# Redesigning an antibody Fv against Pseudocercospora Ecp2

The target is an Ecp2 effector domain-containing protein from Pseudocercospora.

Target sequence: MQLSITTLSAILAALASHPALVAANGCYSGGETWGQVADAGTIAAARETFCNNNAGDFAADQTKSSCANFDSGNSINWSVHINGVGTTLLSSDCVAALTIEINACEHGSEQDHGRFHYKADPNAGKCP

Starting Fv, numbered sequentially along each chain: VH: QVQLQQSGPGLVKPSGTLSLTCAVSGASISGIYFWSWVRQSPGRGLEWIGGIYYNGRTKYSPSLKSRVTMSVDQPKNQFSLHLTSVTAADTAVYYCARGVLGVDYWGQGTLVTVSS VL: DIQLTQSPSSLSVSVGDRVTITCRASQAISKELAWYQQKPGKAPKLLLYAASSLQSGVPSRFSGSGSGTDFTLTISSLQPEDFATYYCQHYLFKYFFGGGTKVEIK

This is the structural model for those sequences.
């Protein structure tokens, strides 16, 4: 299994210049399931990678995101955004938040956990 | 300090409904957690029954799904288990539980006996 | 579904012994595994999560290792209060407990 993380620098810059994102909370109703992307162990490893790479200091209203490709031909889009004044995200808090979201929503979700807005989105096809 | 305090009857007649409630103190039931029930029959291991996520979604063990419902009472900071059509096989110690990465808080346990 | 197989099902050991308990998953689960201690008449107690992360208040003689399918709980020097039954548990997507390992005095 090869995990590919596509750099989304241009998208991050656009999101960083945007007014505070309106939180869109809840499970996605359609699209790919987690099982259609990869097995549980592979999804857990991808979550670890995202959290380890993207925890740490956040500037005000900063978004950090990545997209990973999987051998299924499908992908996962991960995102974490801080609402308001910047602070530090612990990797362990990131892992806990995304574990809850993966378990709660079979097609992925967006949800606030404390000050941070998370996106965990299994998608058909490869990262753009 | 987080505490999970269970209540409910310890004796249920066959074909009846097992109903248990877990009162949460030291944390909000609307917190971002998985609120679940686990049972343990004598000499057997732990068996996950099901749970309710902070967002209201339920997930139930496939073997029990047809007989189980769970609910949250946010004003009372409580969550509940209902298991219908019970038989002697449902006799067990029942625990409520809170978790994210495993179960970090357990209720005290309630022995529920299914007997005439 | 994921099955968790604990080995051994029971152990007879002495205080001071090094105790090793294994948990094997039927398919890869990365590190999404917790360990619990349960004494008679009591609720289980979380010892470790994420395979090797020690829960607050748990003595450092307890440690965990493994990822994927093979996981180990180690008690480096068994104490009298460590005689108990130990369970592993997987908590991502589906929730399964192992069958337990009873650790009893020799």
């Amino acid at each position: 299994m090869q995990l590919s993380i596509t750099t989304l620098s241009a998208i991050l810059a656009a999101l960083a210049s945007h007014p505070a994102l309106v939180a869109a909370n809840g499970c996605y109703s359609g699209g790919e399931t987690w099982g259609q992307v990869a097995d549980a162990g592979t999804i857990a490893a991808a979550r670890e990678t995202f959290c380890n790479n993207n925890a740490g200091d956040f500037a005000a209203d900063q978004t950090k995101s990545s997209c990973a490709n999987f051998d299924s031909g499908n992908s996962i889009n991960w995102s974490v955004h801080i609402n308001g004044v910047g602070t530090t995200l612990l990797s362990s808090d990131c892992v806990a938040a995304l574990t809850i979201e993966i378990n709660a929503c079979e097609h992925g979700s967006e949800q606030d956990h404390g000050r941070f807005h998370y996106k965990a989105d299994p998608n058909a096809g490869k990262c753009p | 300090q987080v505490q999970l305090q269970q209540s409910g009857p310890g004796l249920v007649k066959p074909s009846g409904t097992l109903s248990l409630t877990c009162a949460v103190s030291g944390a909000s039931i609307s917190g971002i957690y998985f609120w679940s029930w686990v049972r343990q029959s004598p000499g057997r291991g732990l068996e996950w029954i099901g749970g309710i996520y902070y967002n209201g979604r339920t997930k139930y063990s496939p073997s029990l799904k047809s007989r189980v419902t769970m609910s949250v009472d946010q004003p009372k900071n409580q969550f509940s288990l209902h298991l219908t059509s019970v038989t002697a096989a449902d006799t067990a110690v029942y625990y409520c539980a809170r978790g994210v990465l495993g179960v970090d808080y357990w209720g005290q346990g309630t022995l529920v006996t299914v007997s005439s | 579904d994921i099955q968790l197989t604990q080995s051994p099902s029971s152990l007879s050991v002495s205080v001071g012994d090094r105790v090793t308990i294994t948990c094997r998953a039927s398919q890869a689960i990365s590190k999404e595994l917790a360990w619990y201690q349960q004494k008679p008449g009591k609720a289980p107690k979380l010892l470790l999560y994420a395979a090797s992360s020690l829960q607050s208040g748990v003595p450092s003689r307890f440690s965990g290792s493994g990822s994927g399918t093979d996981f180990t709980l180690t008690i480096s020097s068994l104490q009298p209060e460590d005689f108990a039954t130990y369970y592993c548990q997987h908590y991502l997507f589906k929730y399964f407990f192992g069958g337990g390992t009873k650790v009893e005095i020799k």

All structures and binding outcomes here are computer predictions, not measurements.

## The VL loops around Asn103 and Arg47

The first variant carried VL Y95F, in CDR-L3, where Tyr95 hydrogen-bonded to target Asn103. This mutation was predicted to yield a tighter binder, and the variant became the parent. Phe95 only grazed Asn103. The hydrogen bond was evidently dispensable, perhaps because it did not repay the cost of taking a hydroxyl out of water.

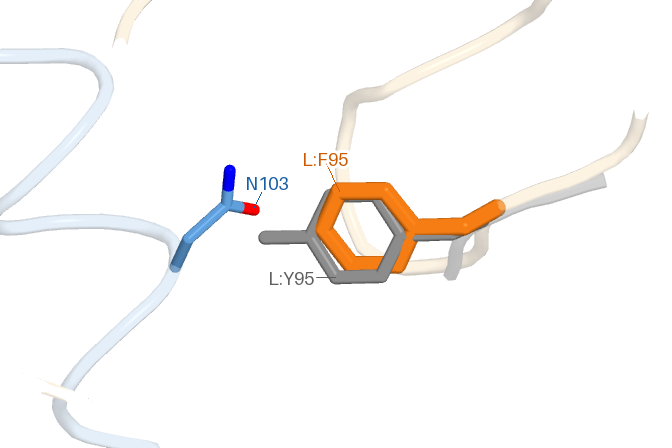
VL Y95F beside target Asn103, with the old side chain in gray, the new one in orange and target residues in blue. In every panel, a dashed line is a polar contact in that particular model; a bond that most other predictions lack is treated as absent in the text.

Next came VL K31H/E32N/L92D. In CDR-L1, Lys31 had no lasting contact, while Glu32 lay against target Ala44 and formed a salt bridge with Arg47, close to the like-charged Glu48. Leu92, in CDR-L3, brushed target Ala40, Ala44, Arg47, Thr99, Ile102 and Asn103.

In the model, this variant engaged the target less strongly than the parent did. His31 hydrogen-bonded to Glu48 and Asn32 to Arg47, while Asp92 took over the salt bridge and bonded to Asn103. VH gained contacts with target Ala104 and Glu106, but VL Tyr91 lost its backbone bond to Asn103 and VL Phe93 left target Trp34. The new polar contacts apparently did not cover the losses, though no single mutation could be blamed.

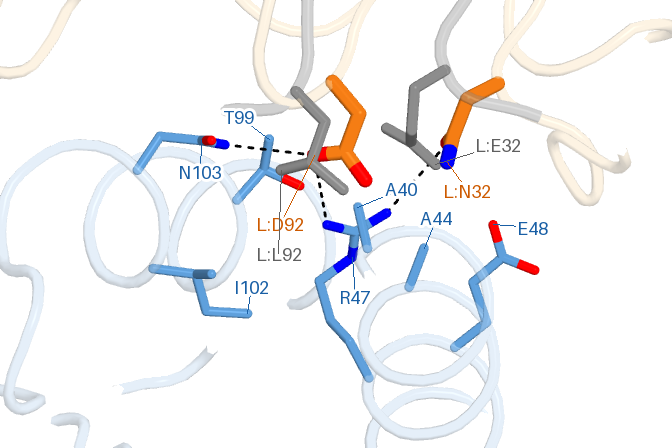
VL L92D and E32N with target Ala40, Ala44, Arg47, Glu48, Thr99, Ile102 and Asn103.

VL L92D was then tried alone, replacing the same lightly touching leucine. Predicted affinity declined sharply, and the model found no reliable binding pose. A carboxylate is costly to bury among mostly nonpolar side chains, and this one may also have been repelled by the retained VL Glu32.

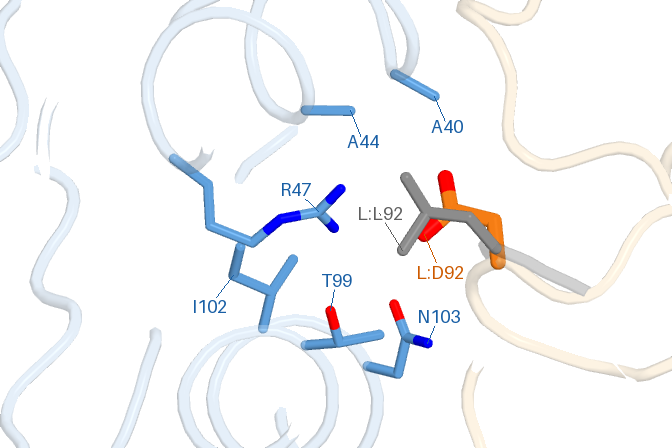
VL L92D with target Ala40, Ala44, Arg47, Thr99, Ile102 and Asn103.

## Both chains along the Ala96–Ala104 helix

VH Y54F/L101V with VL L92Y changed three loops. Tyr54, in CDR-H2, rested on target Ile100 and Gln111 and hydrogen-bonded to Glu101. Leu101, in CDR-H3, covered target Ala96 and Thr99, and VL Leu92 had its light contacts between the two helices.

On this prediction, the combination would make binding much weaker. No dependable pose emerged, so contacts could not explain the result. A missing hydroxyl, a shorter side chain at VH 101 or crowding at VL 92 could each have contributed.

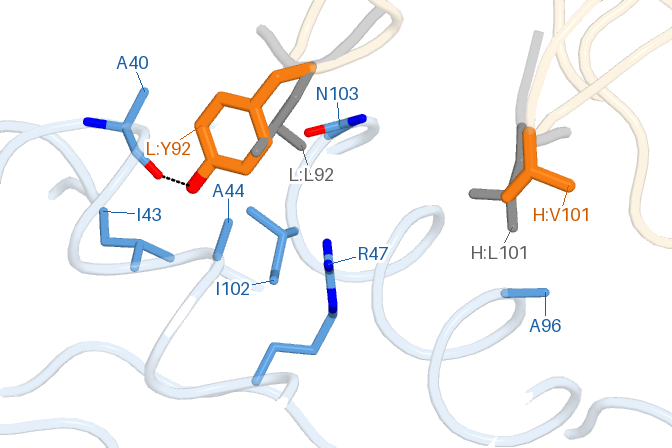
VL L92Y and VH L101V with target Ala40, Ile43, Ala44, Arg47, Ala96, Ile102 and Asn103.

Another variant paired VH L101V with VL E32I/Y91D. Besides the leucine on Ala96 and Thr99, it replaced Arg47's salt-bridge partner and the CDR-L3 tyrosine whose backbone bonded to Asn103. The set was a large predicted loss for binding, again without a trustworthy pose. Isoleucine cannot pair with arginine's charge, which offers one possible cause. L101V appeared in both of these variants but was never tested alone.

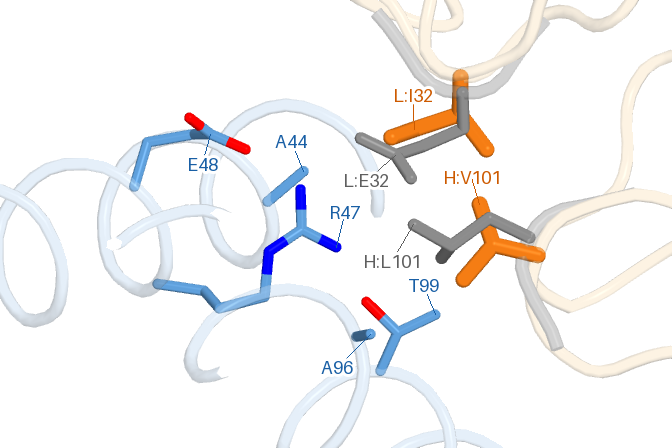
VL E32I and VH L101V, laid onto the parent's pose, with target Ala44, Arg47, Glu48, Ala96 and Thr99.

## CDR-L1 and the two ends of the interface

VH R57Y with VL S30G/E32D altered opposite ends of the site. Arg57, in CDR-H2, leaned on target Cys27. Ser30 sat against target Gly41, and Glu32 lay on Ala44, paired with Arg47 and near Glu48. Together, the mutations yielded a tighter predicted binder, which became the parent.

Tyr57 rested on target Ala104, Gly30 skimmed Gly41 and Ala44, and Asp32 kept the salt bridge. VL Ala28 gained a backbone-to-backbone hydrogen bond with Gly41, VL Leu92 settled against Ile102, and VH Lys59 bonded to Asn103. Smaller CDR-L1 side chains may have let the loop sit closer, but this variant could not separate the three mutations.

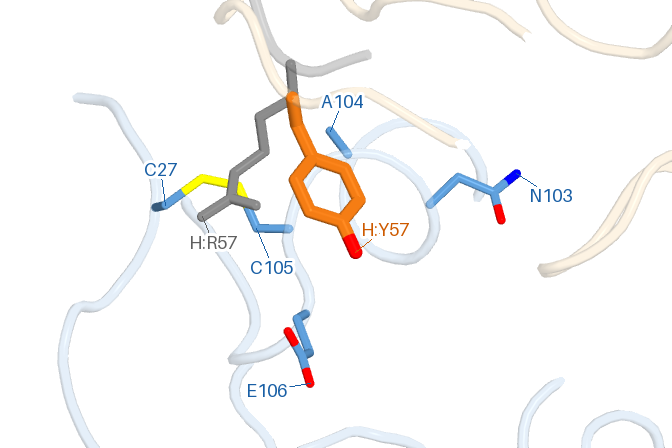
VH R57Y with target Cys27, Asn103, Ala104, Cys105 and Glu106.

VL G30P/Y91H/L92V followed. Gly30 made only those faint contacts, Tyr91 lay on target Thr99 with its backbone bonded to Asn103, and Leu92 nestled against Ala40, Ala44 and Ile102. The modelled variant engaged the target far less strongly than the parent did.

Pro30 pressed on target Ala44 and Ala45, His91 held no stable contact, and Val92 met Thr99 instead of leucine's partners. The Ala28–Gly41 and Lys59–Asn103 bonds disappeared. A stiffer CDR-L1 and smaller CDR-L3 side chains may both have spoiled the fit.

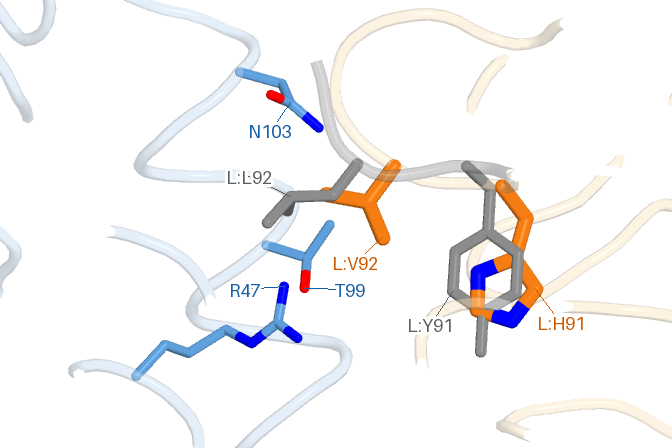
VL L92V and Y91H, with the parent laid onto the variant's pose, near target Arg47, Thr99 and Asn103.

VL L92D was also tested in this parent, where the leucine was seated against Ala40, Ala44 and Ile102. Computed affinity declined steeply. Asp92 scarcely reached Ala40 and Asn103, and the VH Lys59 bond to Asn103 was lost. Seen in two backgrounds, the penalty suggested that this nonpolar patch suits a hydrophobic side chain, despite the nearby Arg47.

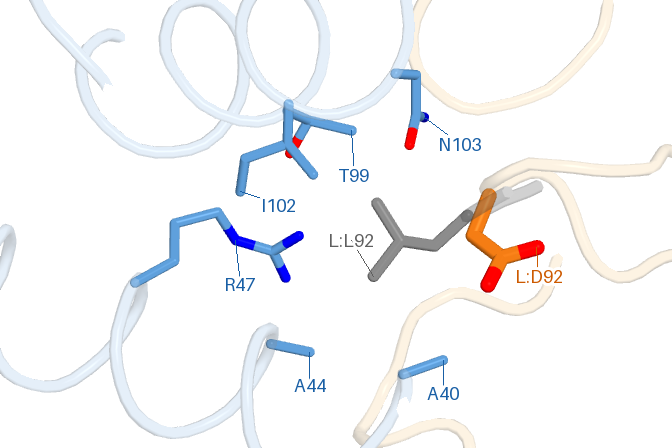
VL L92D among target Ala40, Ala44, Arg47, Thr99, Ile102 and Asn103.

## Side chains around Ile100, Ile102 and Ala104

VH Y54I removed a ring that touched target Ile100, Ala104 and Gln111 and hydrogen-bonded to Glu101. On this prediction, binding would be about the same, and the parent was kept. Ile54 made no lasting contact, and Lys59 lost its bond to Asn103. However, VH Tyr53 picked up Ile100, VH Tyr57 reached Cys27 and VL Phe95 closed on Asn103, which may have compensated.

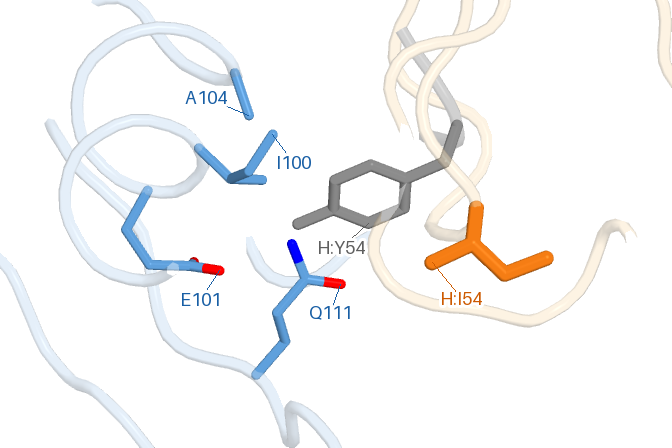
VH Y54I with target Ile100, Glu101, Ala104 and Gln111.

VH Y53H changed the neighboring tyrosine, which lay over target Asn103 and Ala104 and hydrogen-bonded to Asn103. It was a predicted loss for binding. The pose shifted, leaving His53 on Ile100. VH Val100 gained Thr99, but Tyr54 lost its hold on Ile100, Glu101 and Gln111. The larger ring at position 53 probably helped position the whole loop.

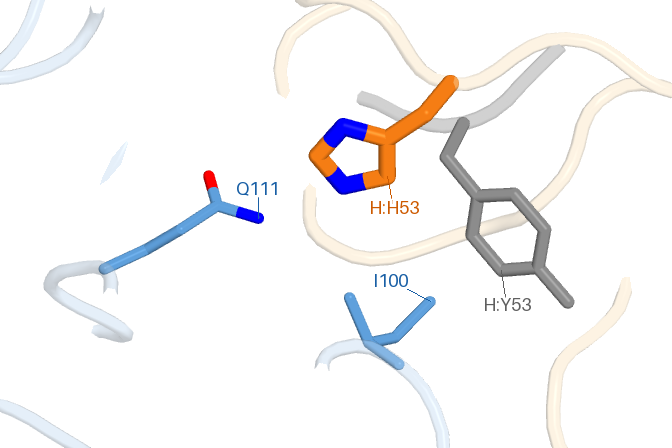
VH Y53H, with the parent laid onto the variant's pose, near target Ile100 and Gln111.

VL L92I swapped the leucine on Ala40, Ala44 and Ile102 for its isomer. It yielded a binder predicted to be roughly equivalent to the parent and was not carried forward. Ile92 retained only Ala40, and the Lys59 bond to Asn103 dropped out. Keeping hydrophobic bulk seemed to matter more than the exact contacts.

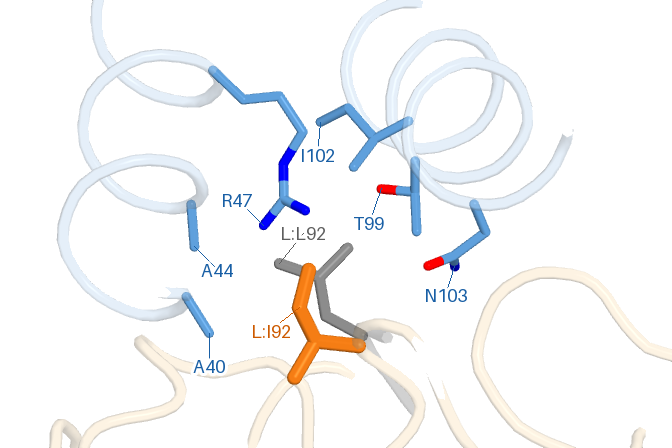
VL L92I with target Ala40, Ala44, Arg47, Thr99, Ile102 and Asn103.

VH Y57R put the original arginine back in place of the tyrosine on Ala104. This variant was modelled to engage the target more strongly than the parent did, and replaced it. Arg57 returned to Cys27, Tyr53 gained Ile100, and Tyr54 packed against Glu101 and bonded to Gln111, although Lys59 lost a bond to Asn103.

Arginine may have let CDR-H2 seat better. The reversal also showed that the earlier predicted gain came from the VL S30G/E32D pair.

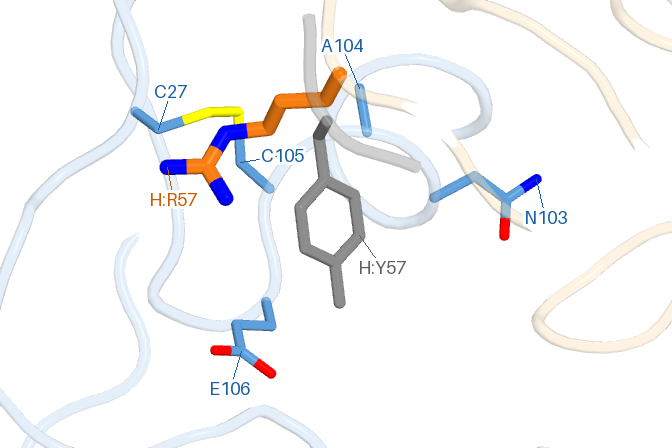
VH Y57R with target Cys27, Asn103, Ala104, Cys105 and Glu106.

## CDR-H3 and the Arg47 contact

VH G102Q added a side chain at a CDR-H3 position with no stable target contact. Predicted affinity declined greatly. Gln102 made no lasting contact either. VL Leu92 gained Ala40, while Tyr53 and Tyr54 lost the contacts they had just acquired. The cause was presumably indirect: glycine may permit a loop shape or close packing that glutamine cannot.

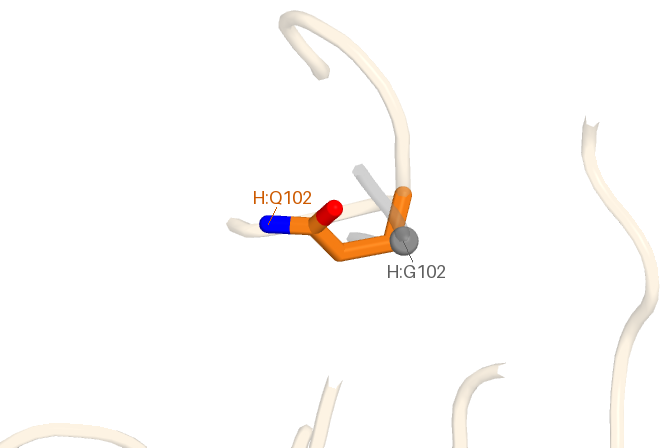
Close-up of VH G102Q, with no target residue near enough to be drawn.

VL D32N neutralized the aspartate that paired with target Arg47 and again lay near Glu48. On this prediction, it would make binding much weaker. Asn32 still hydrogen-bonded to Arg47, but VH Tyr53 left Ile100, VL Tyr91 left Thr99, and VL Leu92 traded Ala44 for Ala40. Since the two side chains are nearly the same size, attraction to Arg47 probably outweighed any repulsion from Glu48.

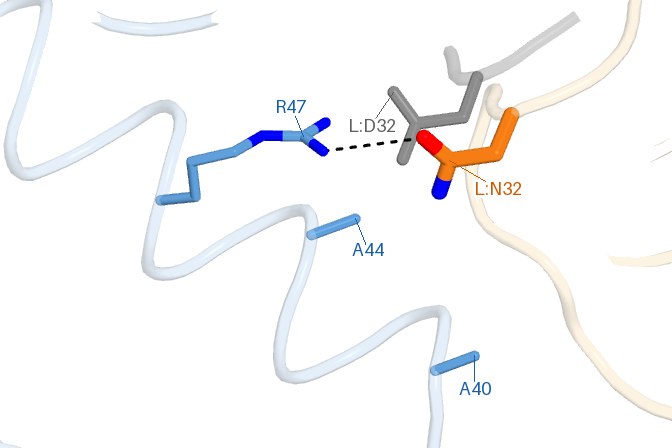
VL D32N with target Ala40, Ala44 and Arg47.

## The overall design

The best design carried VL S30G/E32D/Y95F, with VH back at its starting sequence. It had a confidently modelled interface and was predicted to bind far better than the starting Fv.

Final sequence: VH: QVQLQQSGPGLVKPSGTLSLTCAVSGASISGIYFWSWVRQSPGRGLEWIGGIYYNGRTKYSPSLKSRVTMSVDQPKNQFSLHLTSVTAADTAVYYCARGVLGVDYWGQGTLVTVSS VL: DIQLTQSPSSLSVSVGDRVTITCRASQAIGKDLAWYQQKPGKAPKLLLYAASSLQSGVPSRFSGSGSGTDFTLTISSLQPEDFATYYCQHYLFKFFFGGGTKVEIK

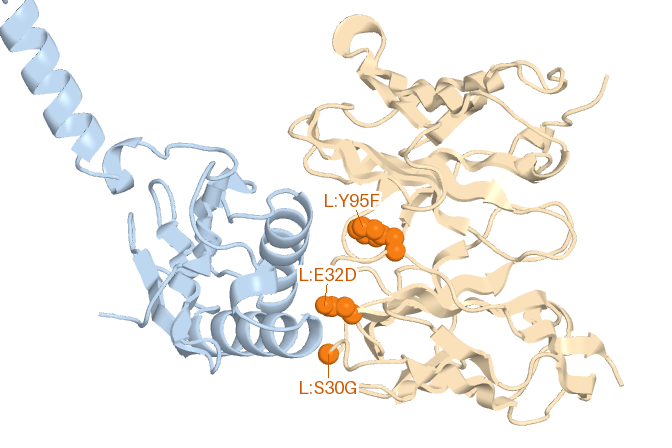
The final complex, with the target in pale blue, the binder in pale orange and side chains that differ from the start as orange spheres.

## What this target wants

On VL, the predictions favor a negative charge at 32 facing target Arg47, ideally aspartate together with Gly30. They favor leucine or isoleucine at 92, by the target's Ala40/Ala44/Ile102 patch, and phenylalanine over tyrosine at 95. VL Phe93, never mutated, covered target Trp34, Ala40, Ile43 and Ile102, and its backbone joined that of Tyr91 in hydrogen-bonding to Asn103.

On VH, they favor Tyr53 over the target's Ile100–Ala104 stretch, Arg57 against Cys27 and glycine at 102. Val100 and Leu101 supplied nonpolar contacts along the same helix, while position 54 tolerated isoleucine despite tyrosine's many contacts.

The predictions argue against aspartate at VL 92, a neutral residue at VL 32, histidine at VH 53 and glutamine at VH 102. Extra hydrogen bonds alone were no guide to better predicted binding.